# Shaping an antibody against ThiS

Let us begin with the surface our antibody covers on ThiS, a thiamine biosynthesis protein from Actinomycetota. Its strands display a hydrophobic patch of alanine, valine and leucine, bordered by loops and by charged aspartates and arginines. Every structure and effect here is computed, not measured: a model predicts each complex and scores its interface.

Here is the target: MQVIINGEARDVPPATTVADVVRSLTSAANGVAVAVNDQVVPRTGWADTAIGPDDRVDVLTAVQGG

Here is the starting Fv: VH: QVQLQESGPGLVKPSETLSLTCTVSGGSIGSDAHLWGWIRQPPGKGLEWIGSIFESDFKVYNPSLKSRVTISVDTSKNQFSLKMNSMTAADTAVYYCARIKFLTPKSPGGGPQLFFDYWGQGTLVTVSS VL: QSALTQPPSVSGAPGQRVAISCTGSSAFLGGRDQVHWYQQLPRTAPKLLIYGSSKRPSGVPDRFSGSQSGTSASLVITGLQPEDEADYFCQSFDPSNLYVVFGTGTKVTVL

The predicted pose of the binder on its target:
């Protein structure tokens, strides 16, 4: 299925979660903020929030020189 | 409707630490899943972003202030806070707290955006000996 | 590379059209939907006026409009009214460096 991740169209498997998307973009354990369709998803909800077709996902990582 | 209110001292002596608190009402910091920020405005001048926080572990600061700024959140009190060390006369300003929303681009080629949808009334902090 | 720059002031008579530019580097203006605008009435806090370059929050009159093209964004006020006399700031965010910047500010004077 096609989704928009950080402004780029990408194909992801069915049943892809927010947790899967975050893992694909960063190895950081902390300092990550995620929104799906303009709504922030708390870390406790990442594993249980499935991505749907044409969803817009934004992942920000607080990188302080790292 | 969400409302934000700054509280803290209006007068700080040079070299001391500023400590401000923003109390959120009409919403919940822990469950409403928004980012929160501090902005300041010297009298008669423009707006300067200080920093932003989400869920205590996502913190970003203006690089020009980062060495002396700490933002924290207390979800049990529905508050978030600003500490700024080593205050000088140049830090005299109205300090605002604000709620931040994401904007996800509708088409490929753009990155995420953040904007400030609700602002506190502001509190003047004067640094004077 | 540079901050968001706005004209220091613009003016117009009641009923006229004024435009406020916001210019800067491609880090802040190179994409789409990147610019947000705030109105600050005298001695009050800023208020969100436009987000995503062209969207109006509920309660903002349609005489306020925004656009973005190239490395420039614009806020347009048509049907200028005395209550529009205020300071106006653009704002953007660089997601690569996690940096929020406000424009230099524009005072709108209603003649």
């Amino acid at each position: 299925m096609q989704v928009i991740i950080n402004g780029e169209a990408r194909d992801v498997p069915p049943a892809t979660t927010v947790a899967d998307v975050v893992r694909s973009l960063t190895s950081a354990a902390n300092g990550v903020a995620v929104a799906v369709n303009d709504q922030v998803v708390p870390r406790t909800g990442w594993a249980d929030t499935a991505i749907g077709p044409d969803d817009r996902v934004d992942v920000l990582t607080a990188v302080q020189g790292g | 409707q969400v409302q934000l209110q700054e509280s803290g001292p209006g007068l700080v002596k040079p070299s001391e630490t500023l400590s401000l608190t923003c109390t959120v009402s009409g919403g919940s910091i822990g469950s409403d899943a928004h980012l929160w920020g501090w902005i300041r405005q010297p009298p008669g001048k423009g707006l300067e972003w200080i920093g932003s926080i989400f869920e205590s572990d996502f913190k970003v600061y203006n690089p020009s202030l980062k060495s002396r700024v700490t933002i924290s959140v207390d979800t049990s009190k529905n508050q978030f806070s600003l500490k700024m060390n080593s205050m000088t006369a140049a830090d005299t300003a109205v300090y605002y707290c604000a709620r931040i929303k994401f904007l996800t681009p509708k088409s490929p080629g753009g990155g995420p955006q953040l904007f400030f949808d609700y602002w506190g009334q502001g509190t003047l902090v004067t640094v004077s000996s | 590379q540079s901050a968001l720059t706005q004209p220091p002031s613009v003016s117009g008579a009641p009923g006229q059209r004024v435009a406020i530019s916001c210019t800067g580097s491609s880090a802040f203006l190179g994409g789409r939907d990147q610019v947000h605008w705030y109105q600050q009435l005298p001695r009050t806090a800023p208020k969100l006026l436009i987000y995503g370059s062209s969207k109006r929050p509920s309660g903002v009159p349609d005489r306020f409009s925004g656009s973005q093209s190239g490395t420039s964004a614009s806020l347009v006020i048509t049907g200028l009214q005395p209550e529009d006399e205020a300071d106006y700031f653009c704002q953007s965010f660089d997601p690569s460096n996690l940096y929020v910047v406000f424009g230099t500010g524009t005072k709108v004077t209603v003649l």

HC and LC mark the antibody's heavy and light chains, each numbered sequentially. At the start, CDR-H2 lies against target Asn30 to Ala33 and reaches Arg43, CDR-H3 meets target Asp38, Asp58 and Leu60, and CDR-L3 joins it over Leu60. Each candidate is built from the best design so far, which we call the template.

## Candidate 1

With HC p.Phe58Val, p.Lys59Tyr and p.Ser107Gly, we get a poorer predicted binder. In the template, HC Phe58 nestles against target Gly31 to Ala33 and Leu60 to Ala62, while the other two residues have little or no contact. Losing that broad ring is a plausible cause, but the candidate cannot be placed reliably. We keep the starting design.

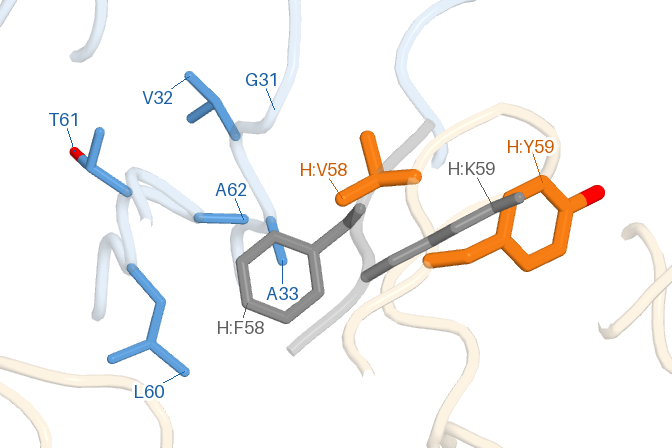
HC p.Phe58Val and p.Lys59Tyr beside target Gly31, Ala33 and Leu60, with old side chains gray, new ones orange and target residues blue. Only one of the repeated predictions is pictured each time, with dashes for its possible hydrogen bonds; the description keeps to bonds found in a majority of the models.

## Candidate 2

HC p.Asp57Tyr and LC p.Val100Ile make a far better predicted binder, our new template. HC Tyr57 gives up the aspartate's salt bridge to target Arg43, instead lying against that arginine and hydrogen bonding to its backbone. Contact with target Asn30 and the backbone bond to Gly31 remain, though HC Thr104 loses a bond to target Asp38. Since LC position 100 makes no lasting contact, the tyrosine is the likelier contributor.

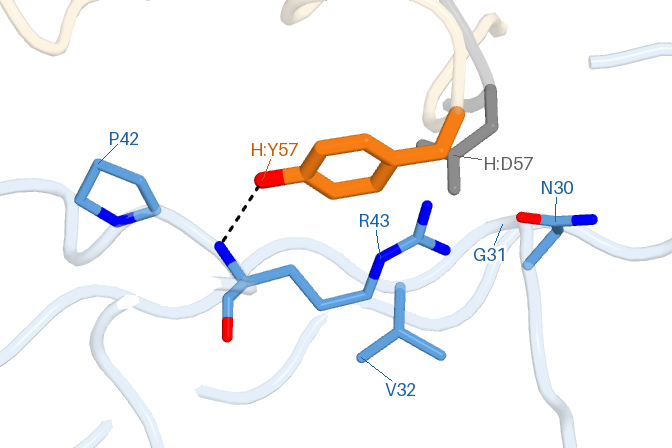
HC p.Asp57Tyr with target Asn30, Gly31 and Arg43.

## Candidate 3

HC p.Ala33Gly, p.Val60Ile and p.Pro112Ala come out about level by the score, so the template stays. HC Gly33 exchanges packing against target Val40 and Pro42 for a backbone hydrogen bond to Val40. HC Ile60 only grazes target Ala62, and HC Ala112 loses target Leu60 while bonding to Asp58. Gains and losses may cancel.

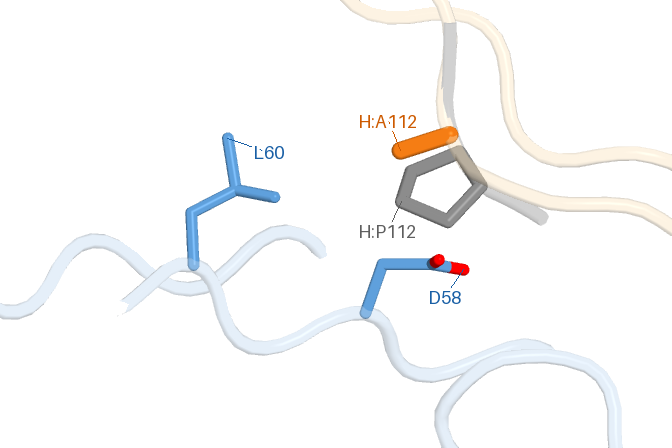
HC p.Pro112Ala with target Asp58 and Leu60.

## Candidate 4

Pairing HC p.Ala33Gly with p.Tyr57Asp is predicted to destabilize the complex greatly. The glycine again bonds to target Val40, and the aspartate recovers its salt bridge, but the ring's packing against target Asn30 and Arg43 disappears. HC Leu114 and LC Phe93 also leave target Leu60. In this combination, the polar gains apparently cannot repay the lost packing.

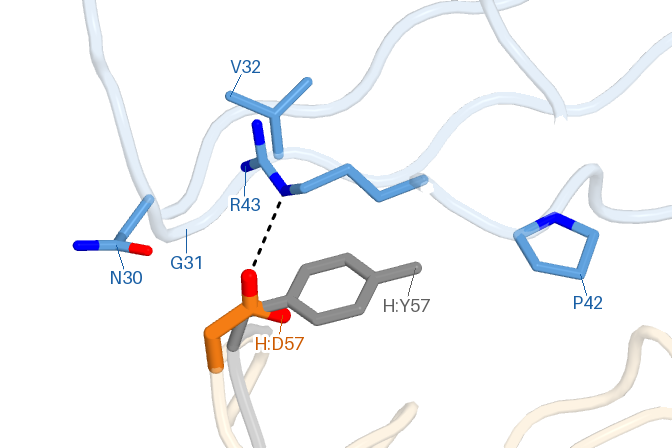
HC p.Tyr57Asp with target Asn30, Gly31 and Arg43.

## Candidate 5

The candidate carrying HC p.Tyr57Leu and p.Gly109Asn is far inferior by the score. HC Leu57 holds on to target Asn30 and Gly31 but no longer engages Arg43, whose backbone now bonds to HC Glu55. HC position 109 merely brushes target Gly7 either way. Leucine lacks tyrosine's reach and hydroxyl, though losing a flexible glycine could matter too.

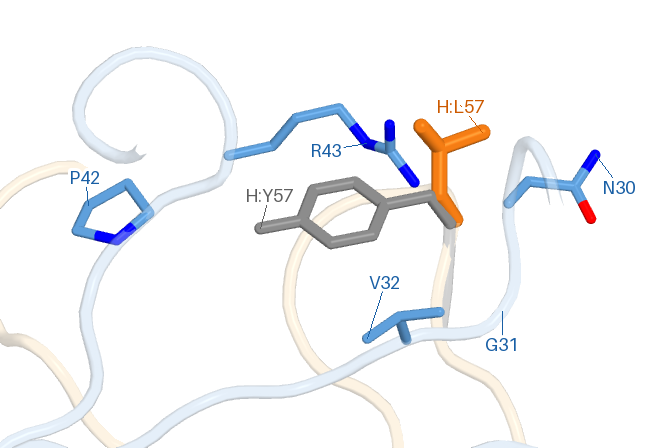
HC p.Tyr57Leu with target Asn30, Gly31 and Arg43.

## Candidate 6

Next come HC p.Ala33Trp and p.Thr104Arg, which give a much poorer predicted binder. In the template, little HC Ala33 fits against target Val40 and Pro42, while HC Thr104 hydrogen bonds with target Asp38, Arg56 and Asp58. Both replacements are much bulkier, so we may suspect crowding, although there is no dependable new structure to check.

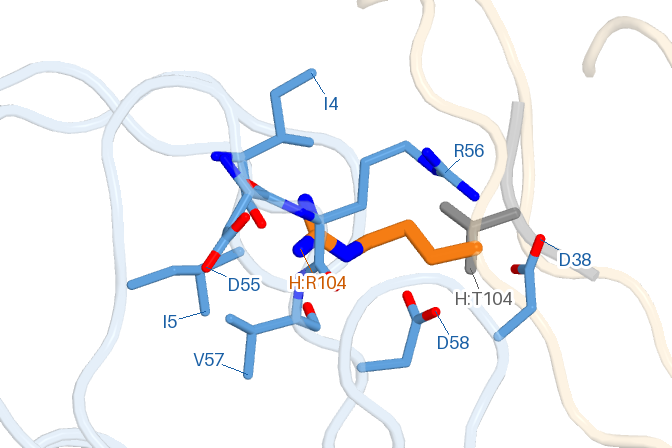
HC p.Thr104Arg, laid onto the template's pose, with target Asp38, Arg56 and Asp58.

## Candidate 7

Together, HC p.Phe58Tyr and p.Lys59Arg are predicted to destabilize the complex severely. HC Phe58 has nonpolar neighbors, including target Val32, Ala33 and Leu60, whereas HC Lys59 just skims Ala62. An added hydroxyl may be costly to bury there. That remains an inference, because the edits come together and the candidate's placement is uncertain.

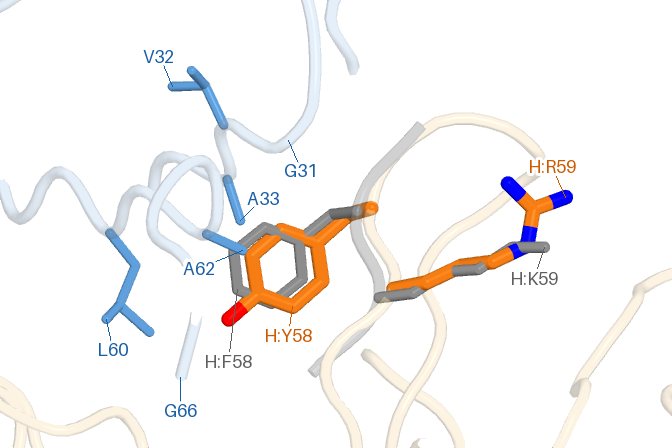
HC p.Phe58Tyr and p.Lys59Arg with target Val32, Ala33, Leu60 and Ala62.

## Candidate 8

On its own, HC p.Gly109Leu yields a poorer predicted binder. The glycine lightly touches target Gly7, and the leucine finds no stable partner. So small a contact explains little. Perhaps this stretch of CDR-H3 needs the backbone freedom of glycine, which would also fit the asparagine in candidate 5.

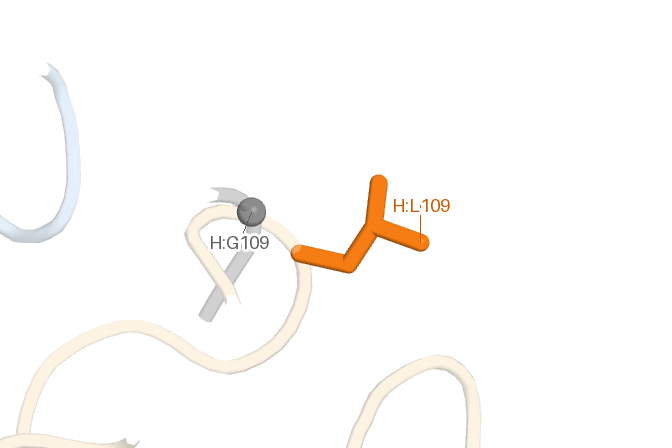
HC p.Gly109Leu, with the old binder laid onto the new pose and no target residue near enough to draw.

## Candidate 9

HC p.Tyr57Asp, p.Gly110Gln and p.Pro112Ala leave predicted binding essentially unchanged, and we keep the template. HC Asp57 forms its salt bridge with target Arg43 and, unlike in candidate 4, retains Asn30. HC Gln110 stays peripheral, HC Ala112 loses target Leu60, and HC Glu55 picks up target Pro42 and the Arg43 backbone. The contacts offer no clear explanation, but the cost of losing the tyrosine evidently depends on the accompanying edits.

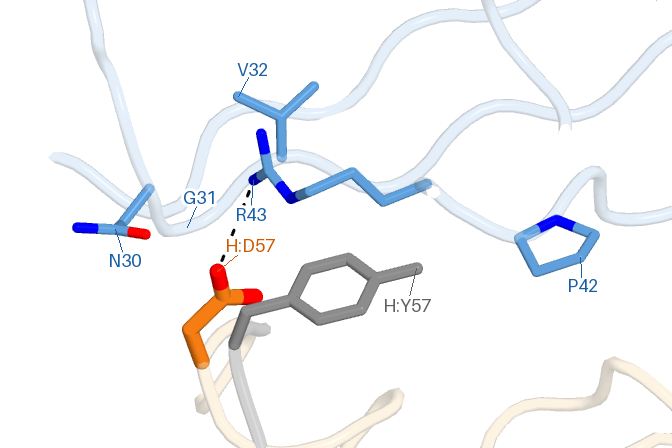
HC p.Tyr57Asp with target Asn30, Pro42 and Arg43.

## Candidate 10

HC p.Ala33Gly and p.Lys106Arg, with LC p.Ser96Asn, are predicted to stabilize the complex, and all three enter the template. HC Gly33 bonds backbone to backbone with target Val40, and HC Leu35 now rests against that valine, suggesting a closer approach once the methyl is gone. HC Thr104 also rearranges its hydrogen bonds. Neither HC Arg106 nor LC Asn96 has a persistent contact, yet we cannot credit the glycine alone, since its earlier combinations bring no gain.

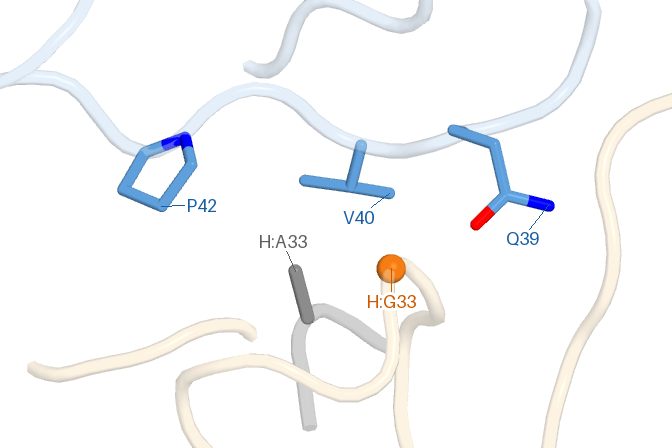
HC p.Ala33Gly with target Gln39, Val40 and Pro42.

## Candidate 11

Combining HC p.Tyr57Ile, p.Phe58Thr and p.Pro108Lys produces a candidate that is far inferior by the score. The template's two rings cover target Asn30 to Ala33, Arg43 and Leu60, while HC Pro108 hardly reaches the target. Short, branched side chains probably cannot span that surface, though the model offers no trustworthy arrangement to inspect.

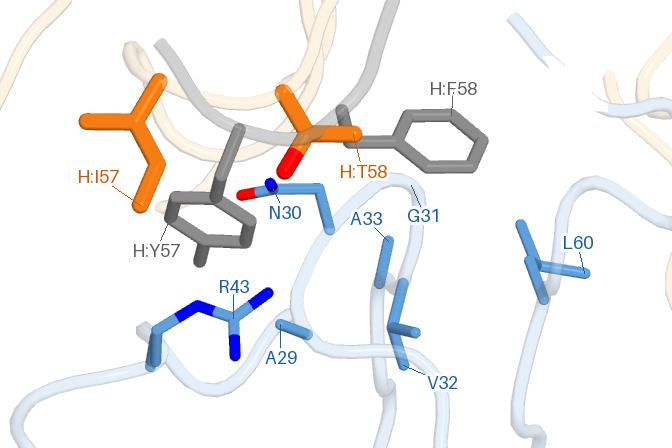
HC p.Tyr57Ile and p.Phe58Thr with target Asn30, Ala33, Arg43 and Leu60.

## Candidate 12

LC p.Gly31Ser is roughly even with the template by the score, and is not carried forward. Neither residue at this CDR-L1 position holds a contact with the target. Although HC Thr104 regains packing against target Asp58, this small edit away from the interface seems to matter little.

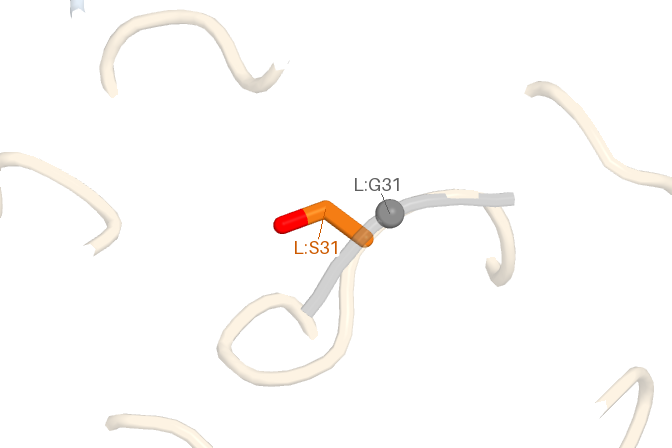
LC p.Gly31Ser, with no target residue near enough to draw.

## Candidate 13

With HC p.Leu35Met, HC p.Tyr57His and LC p.Phe93Tyr, we have a much poorer predicted binder. Each edit alters an existing contact: HC Leu35 with target Val40, HC Tyr57 with target Asn30 and Arg43, and LC Phe93 with target Leu60. A shorter ring, or a hydroxyl beside the hydrophobic patch, could hurt, but without a reliable structure we cannot divide the blame.

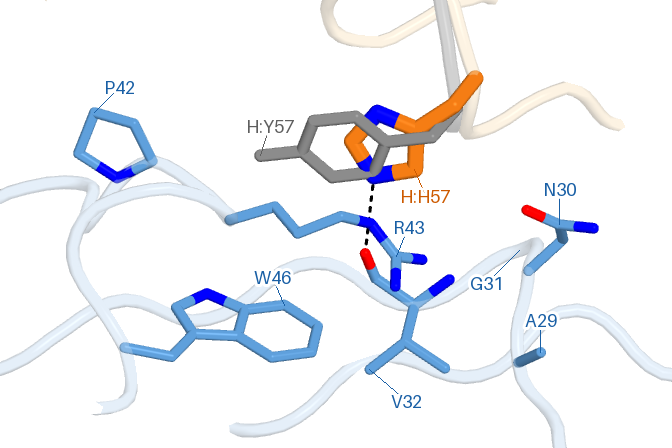
HC p.Tyr57His with target Asn30, Gly31 and Arg43.

## Candidate 14

The single edit HC p.Pro105Ala is superior by the score and joins the template. The proline has no lasting contact, whereas the alanine's backbone hydrogen bonds to target Asp58. Proline lacks an amide hydrogen, so supplying one plausibly explains the gain. Next door, HC Thr104 surrenders its own bond to target Asp58, but settles against Ala35 and Val36 and adds a backbone bond to Asp38.

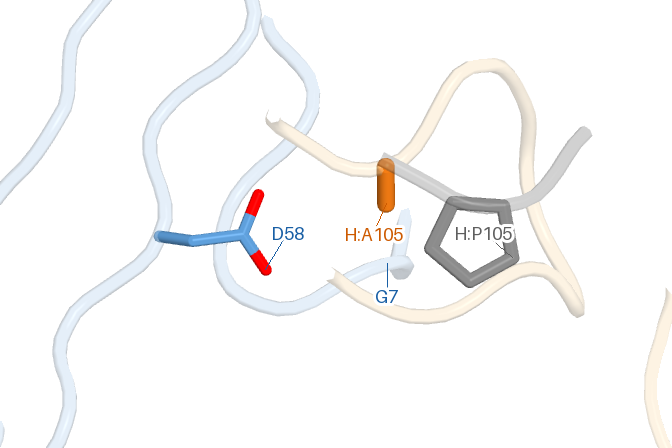
HC p.Pro105Ala with target Gly7 and Asp58.

## Candidate 15

HC p.Gly33Asp, p.Leu35Arg and p.Pro112Val are predicted to destabilize the complex sharply, so the template stands. The antibody now sits differently: HC positions 33 and 35 leave target Val40 for the region of Val63 and Thr61, and HC position 112 moves from target Asp58 to Asn30 and Gly31. Charged side chains may be unwelcome against Val40, though no edit is isolated here.

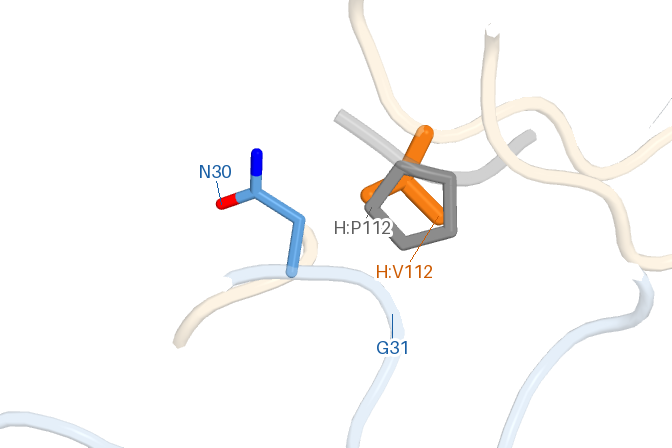
HC p.Pro112Val with target Asn30 and Gly31, the old binder laid onto the new pose.

## What this target wants

The best design overall is candidate 14, a far better predicted binder than the start. It carries HC p.Ala33Gly, p.Asp57Tyr, p.Pro105Ala and p.Lys106Arg, plus LC p.Ser96Asn and p.Val100Ile.

Here is its sequence: VH: QVQLQESGPGLVKPSETLSLTCTVSGGSIGSDGHLWGWIRQPPGKGLEWIGSIFESYFKVYNPSLKSRVTISVDTSKNQFSLKMNSMTAADTAVYYCARIKFLTARSPGGGPQLFFDYWGQGTLVTVSS VL: QSALTQPPSVSGAPGQRVAISCTGSSAFLGGRDQVHWYQQLPRTAPKLLIYGSSKRPSGVPDRFSGSQSGTSASLVITGLQPEDEADYFCQSFDPNNLYIVFGTGTKVTVL

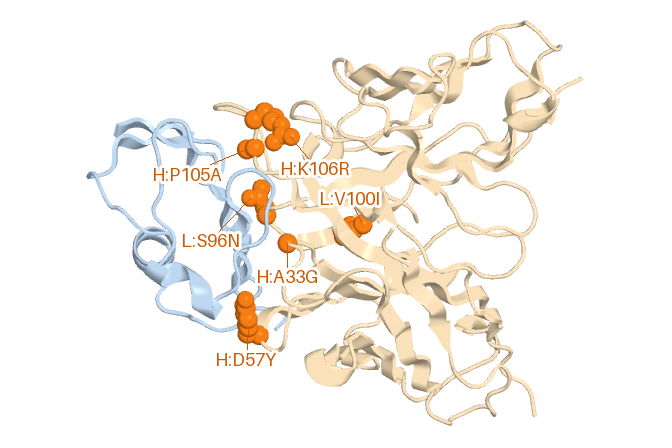
The final complex, with the target pale blue, the binder pale orange and side chains that differ from the start as orange spheres.

At the center, the predictions favor nonpolar cover. HC Phe58, Phe102 and Leu114 join LC Phe93 and Leu98 around target Leu60, and every candidate that replaces HC Phe58 fares worse, though always alongside other edits. Beside target Arg43, they favor tyrosine at HC 57, offering both packing and a hydrogen bond, although aspartate keeps pace in one combination. Around target Val40, they favor a tiny residue at HC 33, supported by hydrophobic HC Leu35 and Phe54.

At the charged edge, the favored design uses compact, polar HC Thr104 and a free backbone amide at HC 105 to meet target Asp38, Arg56 and Asp58. HC Arg106 adds a salt bridge to target Asp38 in the final model, despite lying near the like-charged Arg56, and HC Gly109 bonds to the backbone of target Gly7.

The predictions argue against replacing that glycine and, more tentatively, against shrinking or hydroxylating HC Phe58, adding bulk at HC 33 and 104, or placing charges against target Val40.